# Designing a minibinder for the GSKIP domain-containing protein

Target sequence: MAIVPPPIPTFAEDTNQLSQEYGSFLHRVTVDDSDANRLYIKTKENVTLTVEFSSKGWKVCKVEPDDAPLQVKALENEIYEMPEGFLMAASDEFKRLWHESLVMKLSNLTRFGSDDGEEENKALHTCI

Starting minibinder: QSRRAYRVALFRQRKRAFYEFVDEVAAGIGRLSREEQERAIEEAIEMYEEMMRLLDALRKARQ

Here is the predicted structure of the unmutated complex.
């Protein structure tokens, strides 16, 4: 068997990933004490997303404040298959920081492998 | 017909594979020839691009 994809992540797995992998790209991630399937995520733009996990995926239940950009408010009641979907849609800072973190990992390889790694690194940055 | 859940799992697998490959190459890069280093870097770039294509496809599938 060449490739068998893993099962769908659970709420606990996605929440852990948000905290450990993406926490520095966000202002805050808070699990609701009374509803274990609900998170409050504050973006670097100070927009708060109330999201709930279910068998259908992640639902954006509320976007605060009410005067958040219309494109972000439009996410309310949308369902996403994974947190990266609504985070990319809601937060330009998340998109930028996550992208930069991935590019940084690649640039570290080019620095170790070649004195000309800086030029390859620049080319990678501009390809995006 | 594949489920959206399957595509999420595939993206997650590709992301983990990318992180693991880059870390493995970085740990051993001093033992690689220059040619091997260049091939490893090219492979890492291809994995990154595939990961980004999967993410984009997931975003479009919401349509």
């Amino acid at each position: 068997m060449a490739i068998v994809p893993p099962p769908i992540p659970t709420f606990a797995e996605d929440t852990n990933q948000l905290s450990q992998e993406y926490g520095s790209f966000l202002h805050r991630v808070t699990v609701d004490d009374s509803d274990a399937n609900r998170l409050y995520i504050k973006t670097k733009e100070n927009v708060t997303l109330t999201v709930e996990f279910s068998s259908k995926g992640w639902k954006v239940c509320k976007v605060e404040p009410d005067d958040a950009p219309l494109q972000v408010k439009a996410l309310e009641n949308e369902i996403y298959e994974m947190p990266e979907g609504f985070l990319m849609a809601a937060s330009d800072e998340f998109k930028r920081l996550w992208h930069e973190s991935l590019v940084m990992k690649l640039s570290n390889l080019t620095r170790f492998g070649s004195d000309d790694g800086e030029e390859e690194n620049k080319a990678l940055h501009t390809c995006i | 017909q594949s489920r959206r859940a399957y595509r999420v799992a595939l993206f997650r697998q590709r992301k983990r594979a990318f992180y693991e490959f880059v870390d493995e190459v970085a740990a051993g890069i001093g033992r690689l020839s220059r040619e091997e280093q260049e091939r490893a870097i090219e492979e890492a770039i291809e994995m990154y691009e595939e990961m980004m294509r999967l993410l984009d496809a997931l975003r479009k599938a919401r349509q």

All structures and binding outcomes here are computational predictions, and none has been measured.

## 1. K15T and Q37Y

What happens when the binder takes K15T in helix 1 and Q37Y in helix 2?

Predicted affinity decreases, so the starting design stays. Binder K15 forms salt bridges with target E21 and E84 and a hydrogen bond with Y22, while binder Q37 rests against target G113. Short, neutral threonine cannot make those bridges, a plausible cost, but the candidate has no reliable pose to confirm it.

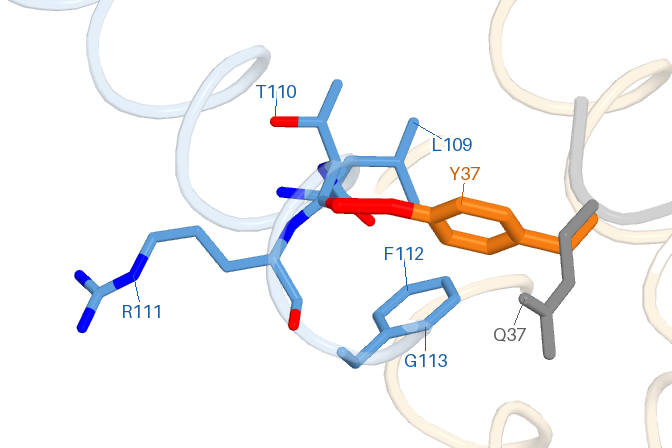
Q37Y near target F112 and G113, with the old side chain gray, the new one orange and target residues blue. In every panel, a dashed line is a polar contact in that particular model; the discussion ignores those that don't recur across predictions.

## 2. K15E and Y48H

How does the binder fare with K15E and Y48H?

It scores below the starting design, and both changes are dropped. Glutamate would bring negative charge toward target E21 and E84, and histidine may not reproduce binder Y48's hydrogen bond to target H99 or its packing against L102 and L106. With the candidate's placement uncertain, both explanations are inferences.

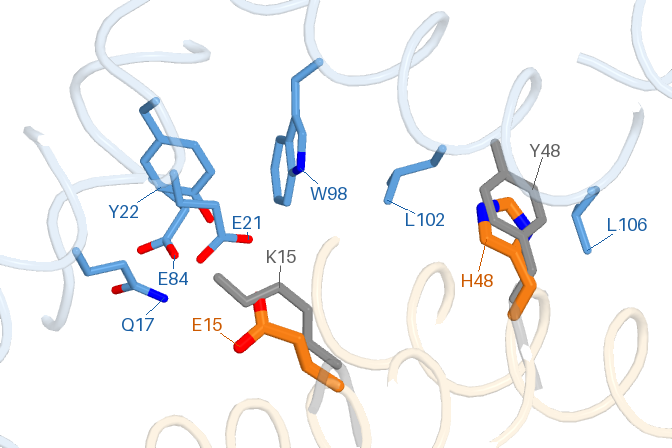
K15E and Y48H laid onto the earlier pose, near target E21, E84, L102 and L106.

## 3. R12E and L58Y

What do R12E and L58Y do together?

Predicted binding is about the same, and neither is kept. Binder position 12 trades a salt bridge with target D14 for a hydrogen bond to Q17, placing its negative charge near target E84. Tyrosine at 58 lies against target M82, as leucine does. The D14 bridge appears dispensable in this combination.

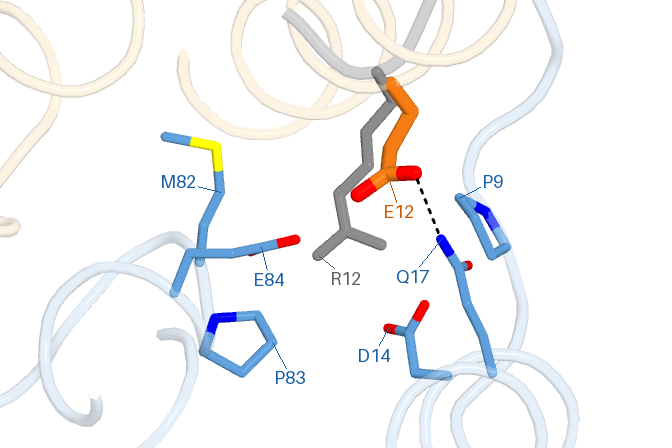
R12E beside target D14, Q17 and E84.

## 4. Y6L and I45R

What is the effect of Y6L with I45R?

The candidate scores level with the starting design, which stays. Neither residue at binder position 6 has a steady target contact, and both at 45 only graze target L106. This probably explains why even an added charge matters little.

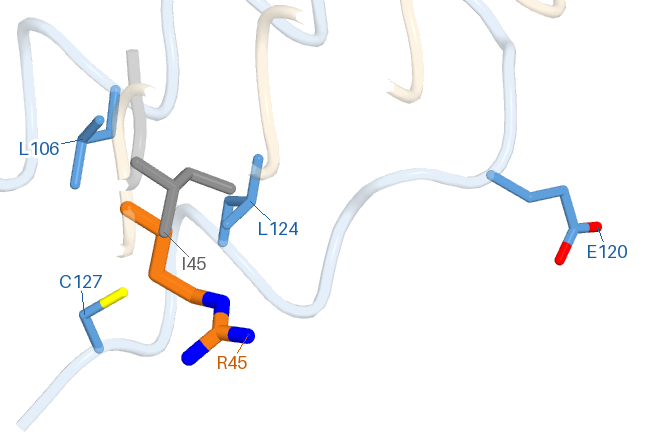
I45R near target L106, E120 and L124.

## 5. R62Q

How does R62Q, near the end of helix 2, affect the interface?

The modelled interface improves, making this the best design so far. Arginine forms a salt bridge with target E78 and a hydrogen bond to the I79 backbone. Glutamine gives these up, keeps contact with target Y80, and lies against E81, hydrogen-bonding to its backbone. A shorter, neutral side chain may fit this stretch better. Elsewhere, binder Y6 now meets target P6, and binder R4 swaps its salt bridge with target E81 for a backbone hydrogen bond.

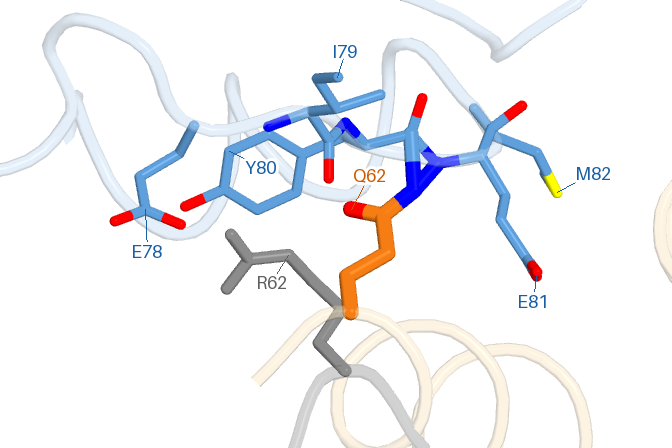
R62Q alongside target E78, I79, Y80 and E81.

## 6. I29L and R59M

What comes of adding I29L and R59M?

Predicted affinity increases, and both are carried forward. Binder R59 only brushes target G85 and M88, whereas methionine settles against both, plausibly because a flexible, nonpolar chain suits that uncharged patch. At binder position 29, leucine keeps isoleucine's contact with target F112 but not with L109. Neither change can be credited alone.

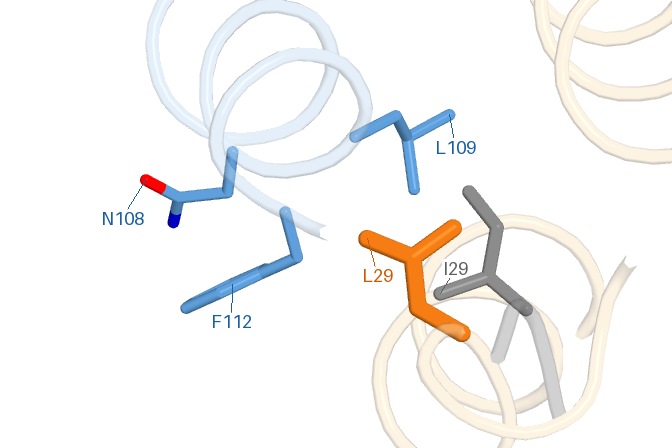
I29L next to target N108, L109 and F112.

## 7. V22T and I41L

Where do V22T and I41L leave the design?

The pair is predicted to boost binding and joins the best design so far. Binder V22 touches target K105 and L109, while the more polar threonine keeps only K105. Leucine at 41 covers target L109 and T110, as isoleucine does. These local contacts do not explain the gain. It may reflect adjustments elsewhere: binder R12 gains a salt bridge with target E84, and binder F18 and L55 meet target K105 and M88, respectively.

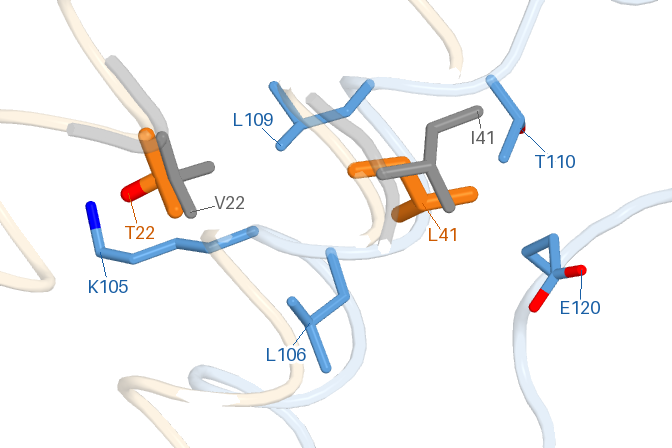
V22T and I41L around target K105, L109 and T110.

## 8. Y6L and A44W

How does Y6L fare when paired with A44W?

The modelled interface deteriorates sharply, and neither is kept. Binder Y6 rests on target P6 in the best design so far, so replacing it may now carry a cost. Binder A44 lightly touches target L106 and L109, where tryptophan may be too bulky. No dependable pose emerges to separate these possibilities.

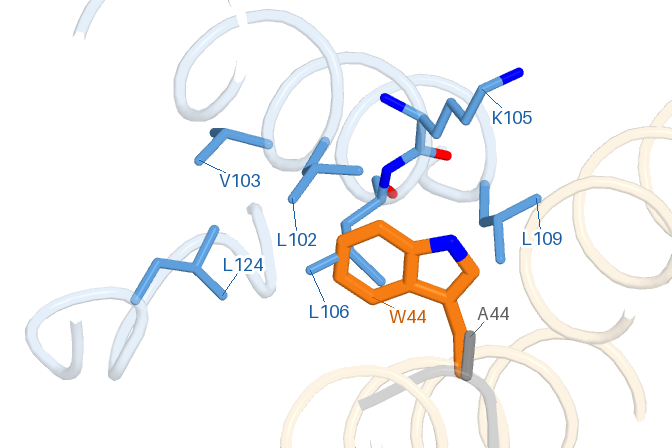
A44W laid onto the earlier pose, near target L102, L106 and L109.

## 9. Y48V and M59T

What follows from Y48V and M59T, both in helix 2?

They are predicted to diminish binding and are discarded. Valine at 48 keeps contact with target L106 and reaches I128, but loses tyrosine's hydrogen bond to H99 and its packing against L102. Threonine at 59 loses methionine's hold on target G85 and M88. Both replacements may be too short for the surfaces they face.

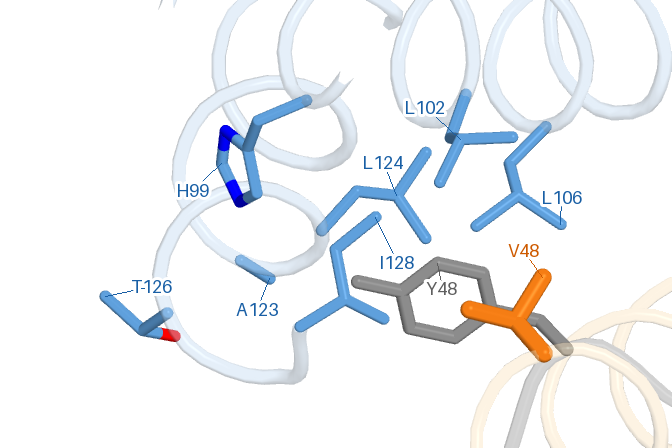
Y48V among target H99, L102, L106 and I128.

## 10. A44M

What does A44M do on its own?

Predicted affinity decreases steeply, so alanine stays. Methionine presses against target L106 and L109, which alanine only skims, and binder F11 gains contact with target E84. The added contacts do not account for the loss. One possibility is that position 44 must be small for the binder's helices to sit properly against the target.

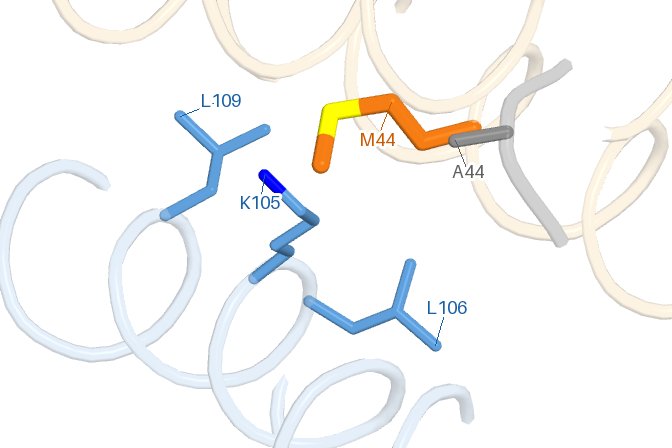
A44M facing target K105, L106 and L109.

## 11. K15R and V25N

How does the interface respond to K15R and V25N?

The candidate scores below the best design so far and is set aside. Arginine preserves lysine's links to target E84 and Y22 and adds a hydrogen bond to Q17, but loses E21. Polar asparagine at 25 scarcely reaches target L109, against which valine sits. Either loss could matter, and positive charge alone does not reproduce lysine's contacts.

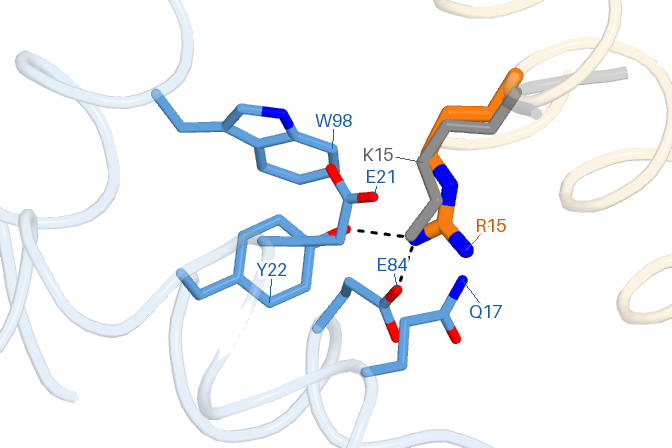
K15R amid target Q17, E21, Y22 and E84.

## 12. L10Y and K15V

What results from L10Y together with K15V?

Predicted affinity decreases greatly, and both are dropped. Tyrosine at 10 makes fuller contact with target P6 than leucine does. Valine at 15, however, loses the salt bridges to target E21 and E84 and the hydrogen bond to Y22. Depriving this acidic patch of lysine is the likelier cause, though the pairing leaves that unproven.

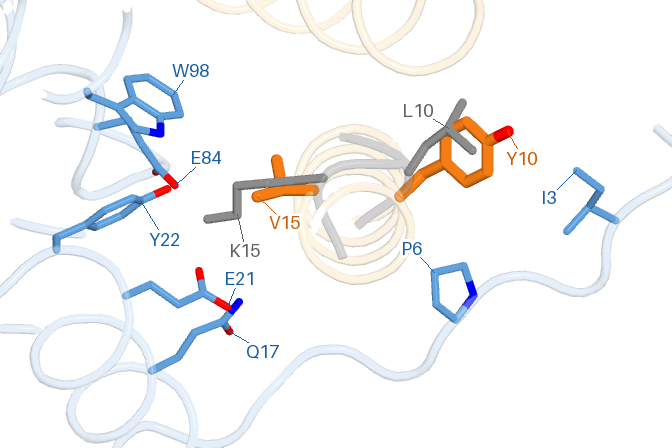
L10Y and K15V with target P6, E21, Y22 and E84.

## 13. Q37E and A44W

What happens when Q37E accompanies A44W?

The candidate scores far below the best design so far and is not kept. Binder position 37 goes from no steady contact to a faint one with target T110. Tryptophan at 44 lies against target L102 and L106, but the pose shifts and binder F18 loses target K105 and L106. Alongside A44M, this suggests that bulk at 44 disturbs the fit.

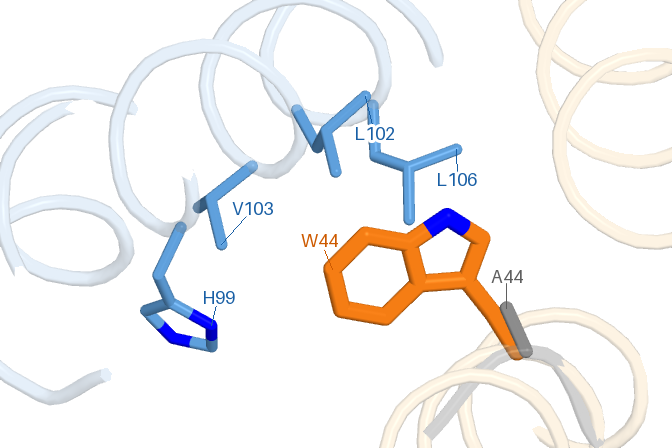
A44W near target L102 and L106, with the old binder laid onto the new pose.

## 14. Q1R

What does Q1R do at the binder's N-terminus?

Predicted affinity is essentially unchanged, and glutamine stays. Binder Q1 sits in a loop and only grazes target E81. Arginine finds no lasting partner despite its opposite charge, so this position seems to contribute little.

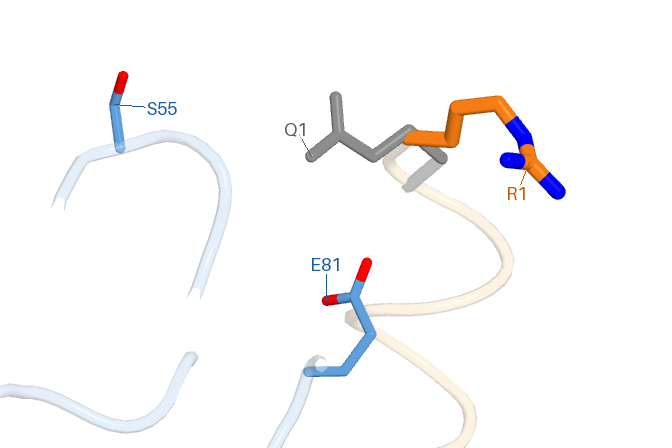
Q1R near target S55 and E81.

## 15. Q1L and L29A

How do Q1L and L29A play out?

The modelled interface deteriorates, so neither is adopted. Leucine at 1 makes no steady contact. Binder L29 leans on target L109 in the best design so far, and alanine loses that contact. Since position 1 tolerates arginine, lost nonpolar packing at 29 is the more probable cause.

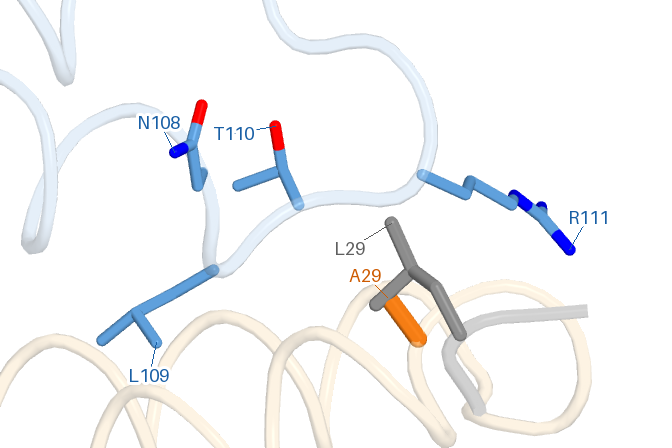
L29A beside target N108, L109 and T110.

## 16. Q1R and L10K

What does Q1R do in combination with L10K?

Predicted binding holds about steady, and the best design so far stands. The original binder residues only brush target E81 and P6, respectively, and neither replacement makes a stable contact. Binder L55 loses contact with target M88 at no apparent net cost.

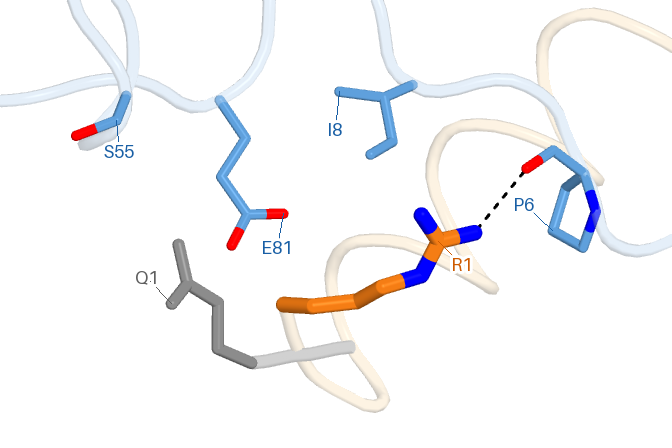
Q1R with target P6, I8, S55 and E81.

## Which design comes out best?

The best design carries V22T, I29L, I41L, R59M and R62Q, from candidates 5, 6 and 7. It scores far above the starting design, and its interface is confidently predicted.

Final sequence: QSRRAYRVALFRQRKRAFYEFTDEVAAGLGRLSREEQERALEEAIEMYEEMMRLLDALMKAQQ

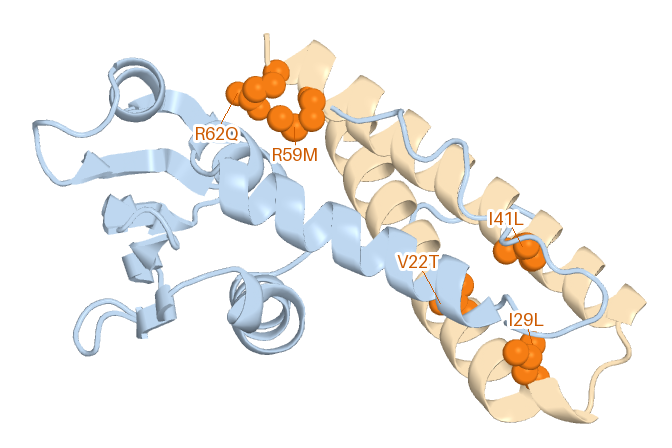
The final complex, with the target pale blue, the binder pale orange and side chains that differ from the start as orange spheres.

## What does this target want from a binder?

On helix 1, the predictions favor lysine at 15, facing target E21, Y22 and E84. Every candidate replacing it scores lower, even with arginine, although each also carries another change. Binder R12 adds salt bridges to target D14 and E84, and binder D23 pairs with target K105.

Along the target helix from W98 to L109, the favored side chains are mostly aromatic or nonpolar: binder F18, Y19, V25, L29, L41, Y48 and L55, with the tyrosines also supplying hydrogen bonds. Binder V8, F11 and L58 cover target M82. Near the end of helix 2, the predictions prefer neutral glutamine at 62 beside the target backbone and, as part of a paired change, methionine at 59 against target G85 and M88.

The predictions argue against enlarging binder A44 and, less conclusively, against shrinking L29, Y48 or M59. Positive charges added at the peripheral binder positions 1, 10 and 45 bring no predicted benefit.